User: What chemical problem does this site pose for a minibinder? The target is a thermophilic glucose-6-phosphate isomerase from the Rhizobium/Agrobacterium group, possibly just one domain of it.

Target sequence: MILNAMNWDTLKHEYGLDAKRLMPWATLKAPFEGAWCVVRPNSQTTRHAHSDRELFIGVEGEALVTVGDEVHRIRKGDFLAIPPAVEHHVENPNSVDFQMMSLWWDNDLASRYLEGENVSHG

Starting binder, 65 residues: SYVDIRFDYNRREPPSPYDVSGEDAPMLAYLAGLVARARGMTVLVRVPREDAERVERVLRRHGLL

Here is the predicted structure of the unmutated complex.
Amino acid sequence: MILNAMNWDTLKHEYGLDAKRLMPWATLKAPFEGAWCVVRPNSQTTRHAHSDRELFIGVEGEALVTVGDEVHRIRKGDFLAIPPAVEHHVENPNSVDFQMMSLWWDNDLASRYLEGENVSHG
Amino acid sequence: SYVDIRFDYNRREPPSPYDVSGEDAPMLAYLAGLVARARGMTVLVRVPREDAERVERVLRRHGLL
């Protein structure tokens, strides 16, 4: 199905946030995976690290993102790149939801896709 | 030195630069271009000169330049 519709009542609680994963999505071939993420008021995500690169894109509200030893504010329209293997987490000290899109990718797969090889996540 | 890559889908506000570098620069610039086009935004991507040719080639290949 071309449409992957949101159902706000069925978000899955993962890593301290509520999320809808983009995959599996049979009609989307992309070099990345991703999720729509909601960090509730006065909450924070678990701290973790992973080898995939990750990009946070602020959609609504604002939050604080810790990346290693640095703290960054992320707001609507901001792009924040998470380096591989660096511990990170998101804190929402505000009274309204923070919403973001998170995208992540394996470097080898993404490089092959961008440079013309037929690879993708399905 | 740096090369600036401008995704200019809306000229209502000055762009804030988004710095990308290293082996992830092509993917980060690609995603920035996709988001800028989808949202009708202006995004200025700043790339170190040593990464610029590869980044620009990727963007042209995917219709973002």

Expert: The binder has to cover a largely nonpolar surface, built from strands, loops and a helical stretch, while accommodating the charged groups at its edges. All structures and outcomes here are computed, and none is an experimental measurement.

In the starting model, the binder's first helix lays Met27, Leu28, Leu31 and Val35 across that surface. Binder Glu23 and Asp24 form salt bridges with target Arg53, and the second helix meets the target around Leu114.

User: How does the replacement L31M compare with the starting design?

Expert: Predicted affinity is lower. Binder Leu31 nestles among target Phe32, Leu55, Leu103 and Trp105. The mutant has no reliably modelled binding arrangement, so its contacts are unknown, but a flexible methionine may fill this hollow less well than branched leucine.

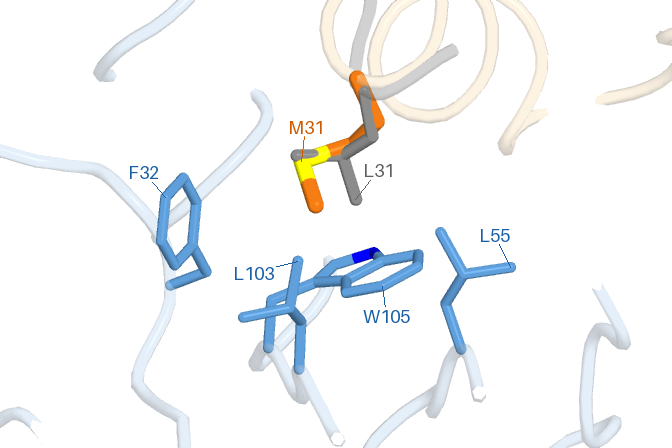
L31M beside target Phe32, Leu55, Leu103 and Trp105, with the old side chain gray, the new one orange and target residues blue. Dashes in these pictures mark polar contacts in a single prediction; some don't hold up in repeat predictions, and the text doesn't count them.

User: What about D24Y together with V35R?

Expert: Predicted binding is much weaker. Binder Asp24 pairs with target Arg53, and binder Val35 lies against target Ile57 and Phe79. The mutant cannot be placed with confidence. Removing an acid beside arginine and putting a charge against nonpolar side chains could both be costly, and their effects cannot be separated.

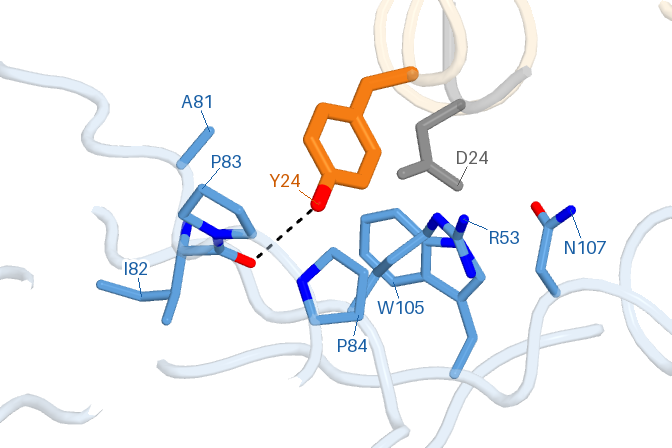
D24Y near target Arg53, Pro84, Trp105 and Asn107.

User: What does Y18F do?

Expert: It is expected to enhance affinity greatly. On the binder's second strand, Tyr18 rests only on target Phe79, whereas phenylalanine also reaches target Leu55 and Ala81. Losing the hydroxyl probably lets the ring settle into nonpolar surroundings. Binder Ser16 also gains a hydrogen bond to the target Gly77 backbone, binder Met41 meets target Phe79, and binder Arg57 forms a salt bridge with target Glu115. This mutant becomes the running best.

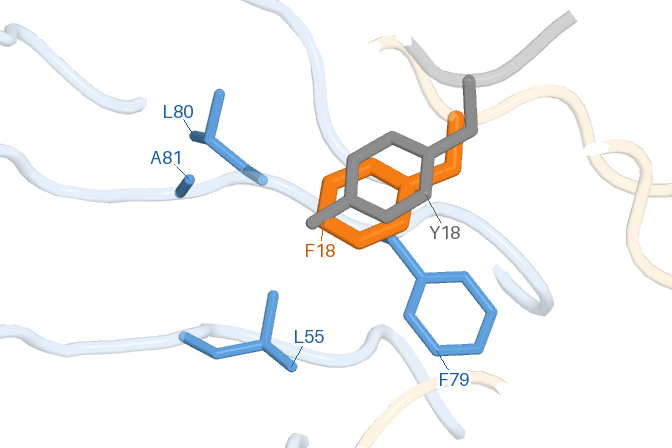
Y18F with target Leu55, Phe79 and Ala81.

User: And L31H on that background?

Expert: Predicted affinity is far lower, and the model gives no dependable placement. Histidine would bring polar ring nitrogens into the greasy hollow around target Phe32 and Trp105. Taken with methionine, this suggests that binder position 31 needs both leucine's shape and its nonpolar character.

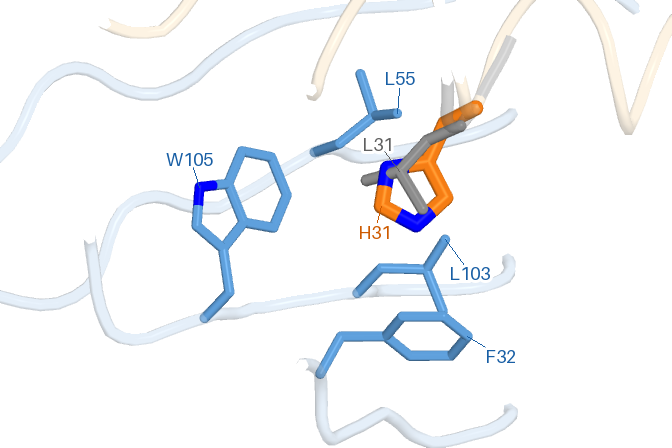
L31H among target Phe32, Leu55, Leu103 and Trp105.

User: How does R39M fare with E50R?

Expert: Predicted binding is much stronger, and both replacements join Y18F in the running best. Binder Arg39 only grazes target Val59, while methionine grazes both Val59 and Met101. Binder position 50 makes no lasting contact with either side chain, though binder Leu34 now meets target Phe32. Methionine may suit this nonpolar edge better, but such modest contact changes hardly explain the gain, and neither replacement can be credited alone.

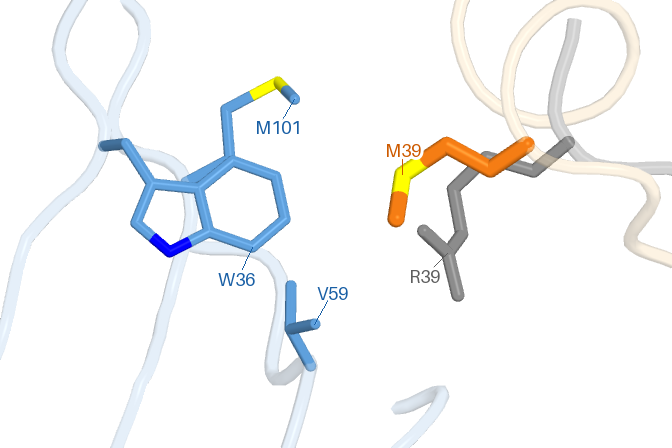
R39M near target Trp36, Val59 and Met101.

User: What happens with M27Y?

Expert: This replacement is expected to reduce affinity sharply. Binder Met27 touches target Pro31, Phe32, Trp105, Ala110 and Leu114. Tyrosine keeps all but Phe32, and binder Ser16 comes off target Phe79. A rigid ring probably cannot follow this recess as a flexible chain does.

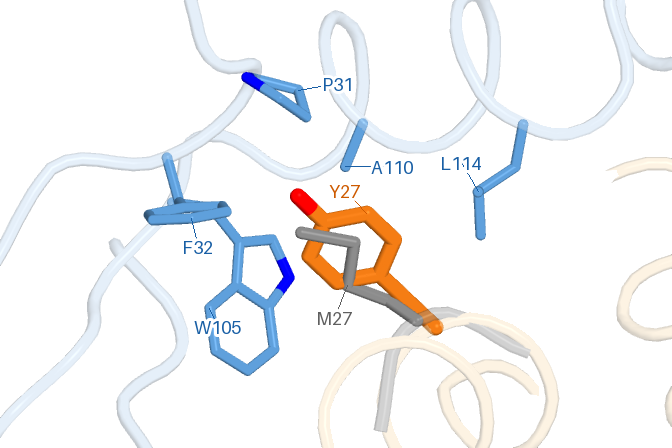
M27Y with target Pro31, Phe32, Trp105, Ala110 and Leu114.

User: And A32L?

Expert: Predicted affinity is much lower. Binder Ala32 just brushes target Phe79, and leucine presses against it. However, binder Ser16 loses both that ring and its hydrogen bond to target Gly77, while binder Phe18 loses target Leu55. The added bulk seems to displace the neighboring binder strand.

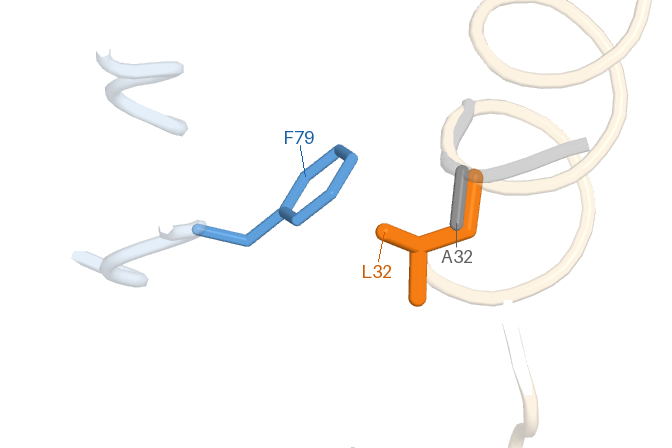
A32L beside target Phe79.

User: What comes of V43Y?

Expert: The mutant's predicted binding is far weaker. Val43, on the binder's third strand, sits against target Phe79. Tyrosine keeps that contact, adds target Gly77 and hydrogen-bonds to its backbone. Binder Ala32 gains target Phe79, and binder Arg54 pairs with target Glu115. Yet binder Ser16 loses Gly77 and Phe79, and binder Tyr30 leaves target Tyr113. The large ring may crowd out the serine.

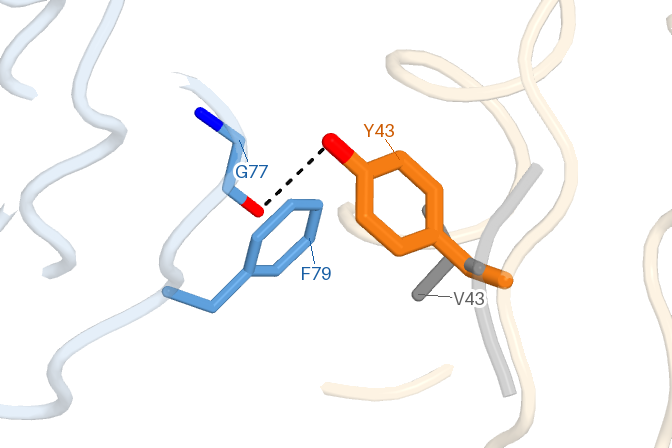
V43Y next to target Gly77 and Phe79.

User: How about S16M with L28M?

Expert: Together they are expected to reduce affinity substantially. At binder position 16, methionine touches target Gly77 but lacks serine's hydrogen bond and its contact with target Phe79. At position 28, methionine keeps leucine's partners, target Ala81 and Trp105. Binder Arg54 pairs with target Glu115, while binder Tyr30 and Leu34 lose target Tyr113 and Phe32, respectively. The missing hydrogen bond may matter, but this mutant alone cannot apportion the loss.

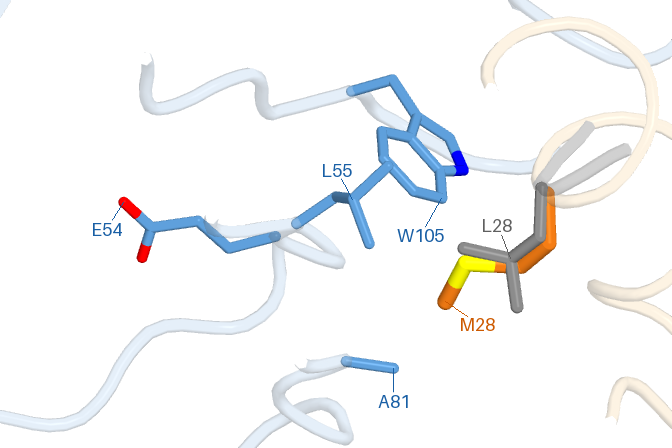
L28M with target Leu55, Ala81 and Trp105.

User: What does A32I give?

Expert: Predicted affinity is lower, though the drop is smaller than with leucine. Isoleucine also leans on target Phe79, which alanine scarcely reaches, and again binder Ser16 loses target Gly77 and Phe79 while binder Phe18 loses target Leu55. The repeated pattern suggests there is little spare room here.

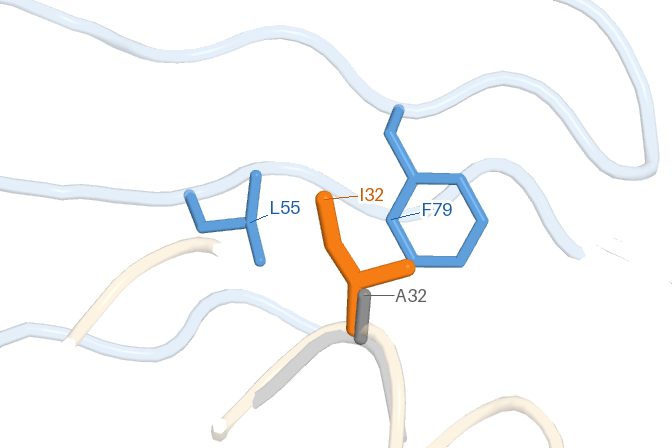
A32I near target Leu55 and Phe79.

User: And L28M by itself?

Expert: Predicted binding is weaker. Methionine retains leucine's contacts with target Ala81 and Trp105, and binder Arg54 gains a salt bridge to target Glu115, so the contacts leave the decline unexplained. Leucine may simply fit more snugly. The larger drop in the double mutant suggests that S16M carries its own cost.

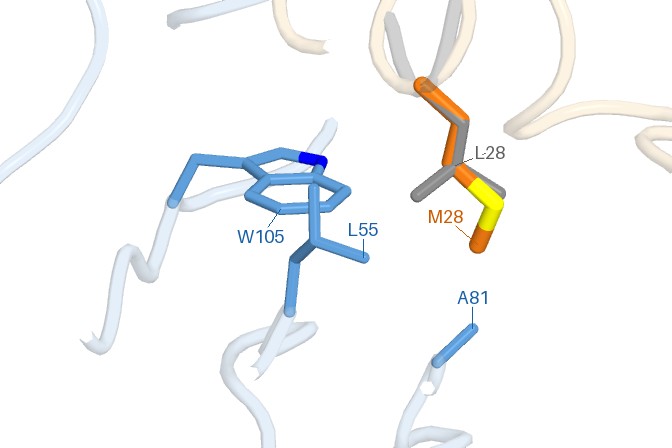
L28M on its own, beside target Leu55, Ala81 and Trp105.

User: What is the result of F18A with R61E?

Expert: Predicted affinity is far lower. Alanine at binder position 18 gives up the ring's contacts with target Leu55, Phe79 and Ala81. Binder Arg61 lies along target Glu115 and Gly116, whereas glutamate only skims target Leu114, perhaps repelled by Glu115. Binder Arg54 pairs with that acid, but binder Ser16 loses its contacts and binder Glu23 its hydrogen bond to target Asn107. Either replacement could contribute.

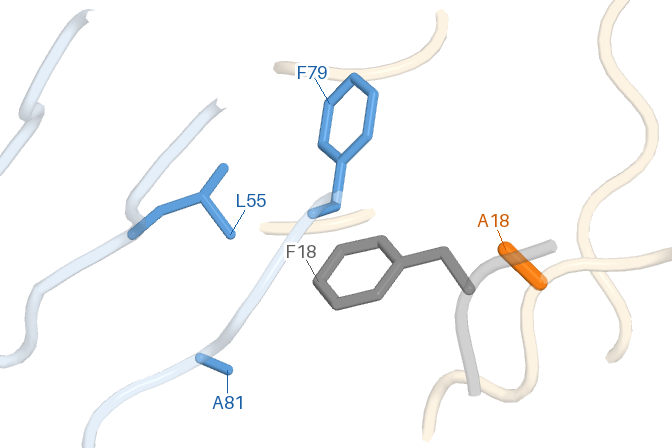
F18A opposite target Leu55, Phe79 and Ala81.

User: And F18A with D24E?

Expert: Here too, predicted binding is much weaker. At binder position 24, glutamate preserves aspartate's packing and salt bridge with target Arg53. Binder Ala18 again makes no stable contact and binder Ser16 comes away, while binder Glu23 now bonds to target Asn107 through its backbone instead. The missing ring is a plausible cause, although neither replacement is isolated.

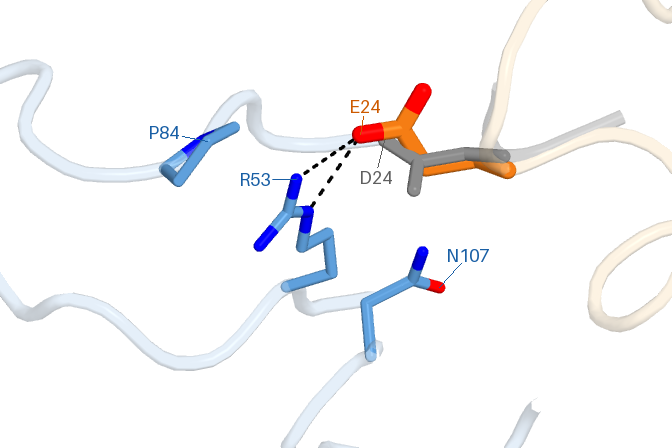
D24E with target Arg53, Pro84 and Asn107.

User: How does V43F do?

Expert: It is expected to reduce affinity markedly. Like valine, phenylalanine contacts target Phe79, but binder Ser16 loses target Gly77 and Phe79, and binder Glu23 loses its hydrogen bond to target Asn107. Both aromatic replacements dislodge the serine, which points to excess bulk at binder position 43.

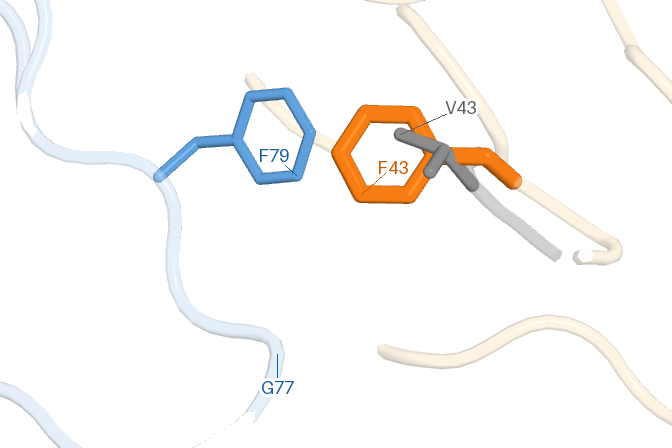
V43F beside target Gly77 and Phe79.

User: What about L28G?

Expert: Affinity is predicted to be much lower. Glycine abandons leucine's contacts with target Ala81 and Trp105, probably leaving a cavity and loosening the binder's helix. Binder Arg54 and Val58 gain contacts with target Glu115, apparently without making up the loss.

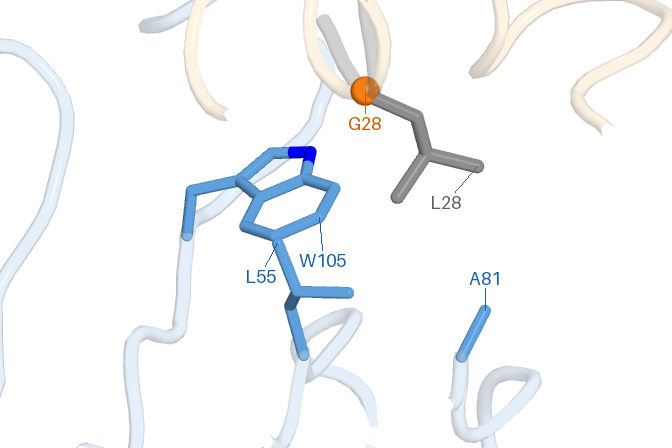
L28G facing target Leu55, Ala81 and Trp105.

User: What happens when F18K accompanies R61Q?

Expert: Predicted binding is far weaker. Binder Lys18 touches target Phe79 and hydrogen-bonds to the Gly77 backbone, but misses phenylalanine's other partners, Leu55 and Ala81. Binder Gln61 gives up target Glu115 and Gly116, only brushing Leu114. Binder Leu28 gains target Leu55 and binder Val58 gains target Glu115, but binder Ser16 loses its contacts and binder Met41 leaves target Gly77. Lysine's charge probably suits the nonpolar patch poorly, though the two effects are entangled.

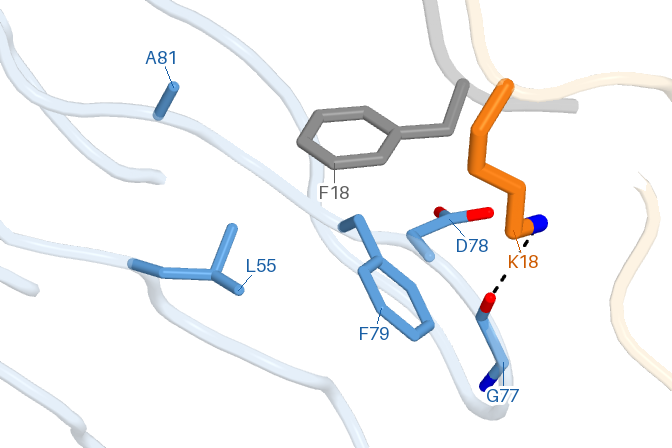
F18K with target Leu55, Gly77, Phe79 and Ala81.

User: And R57T?

Expert: Predicted affinity is essentially unchanged, and the running best stays. In that design, binder Arg57 only just reaches target Glu115, and threonine makes no persistent contact. Binder Arg61 gains a hydrogen bond to the Glu115 backbone, while binder Tyr30 loses target Tyr113. The arginine at 57 seems to contribute little.

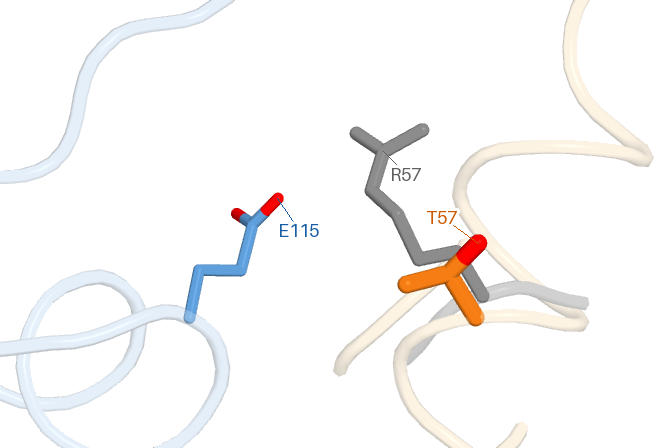
R57T near target Glu115.

User: How does R57H compare?

Expert: Predicted binding is about the same, so it is not carried forward. Histidine also drops the faint contact with target Glu115, consistent with binder position 57 lying at a tolerant rim.

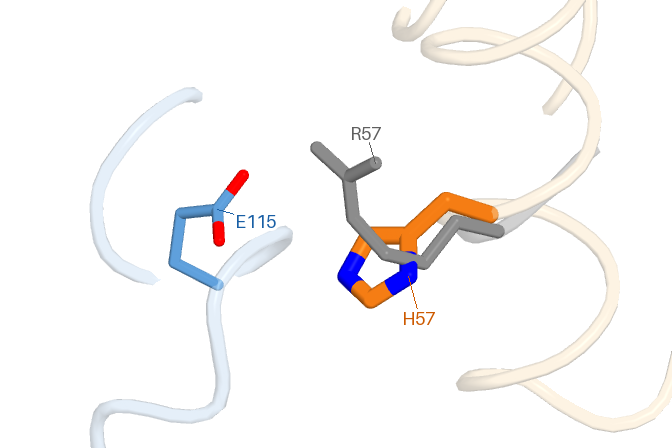
R57H near target Glu115.

User: What does F18Y do to the running best?

Expert: Restoring tyrosine is expected to reduce affinity greatly. The ring keeps target Phe79 but loses Leu55 and Ala81. Binder Ser16 again loses target Gly77 and Phe79, and binder Tyr30 leaves target Tyr113, although binder Arg54 now touches target Glu115. This mirrors Y18F and supports the inference that the patch disfavors the hydroxyl.

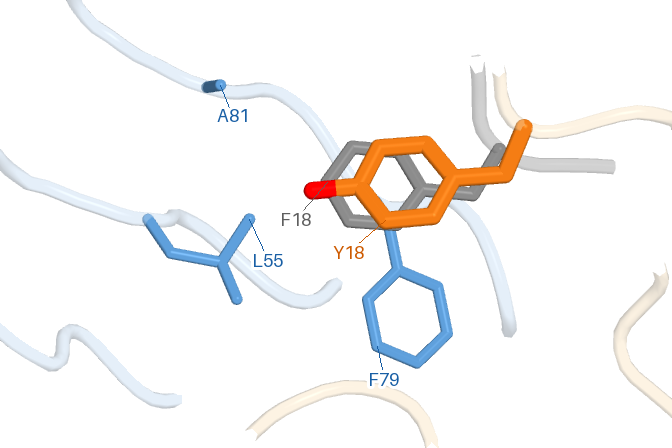
F18Y with target Leu55, Phe79 and Ala81.

User: Which design is best overall?

Expert: The one carrying Y18F, R39M and E50R. Its predicted binding is much stronger than the starting design's, and its interface is modelled with confidence.

Final sequence: SYVDIRFDYNRREPPSPFDVSGEDAPMLAYLAGLVARAMGMTVLVRVPRRDAERVERVLRRHGLL

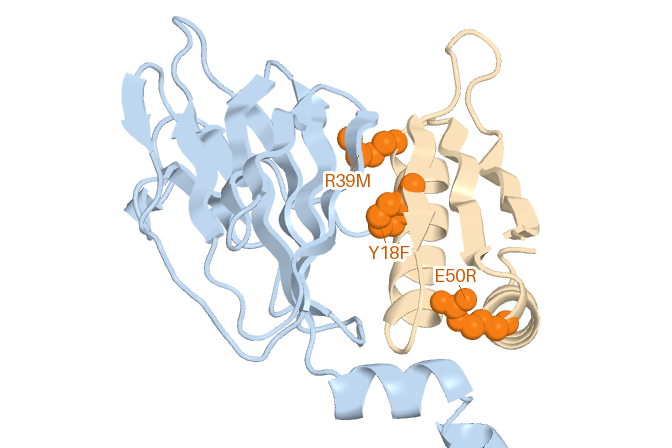
The final complex, with the target pale blue, the binder pale orange and side chains that differ from the start as orange spheres.

User: What does this target want from a binder?

Expert: The predictions favor closely fitted nonpolar side chains at the center. Binder position 18 prefers phenylalanine against target Leu55, Phe79 and Ala81. Around target Trp105, the binder's first helix does best with flexible methionine at 27 and leucines at 28 and 31. Near target Phe79, small binder residues are favored: Ala32, Val43 and Ser16, whose hydrogen bond to target Gly77 disappears in many mutants with weaker predicted binding.

At the edges, the best model keeps binder Glu23 and Asp24 beside target Arg53, binder Val35 on target Ile57, and binder Arg61 and His62 against target residues 113 to 116, though none is varied alone. Binder Met39 and Arg50 are favored as a pair, and position 57 appears tolerant.

The predictions argue against polar groups at binder positions 18 and 31, tyrosine at 27, methionine or glycine at 28, and added bulk at 32 or 43, where a larger side chain can reach the target yet cost its neighbors their contacts.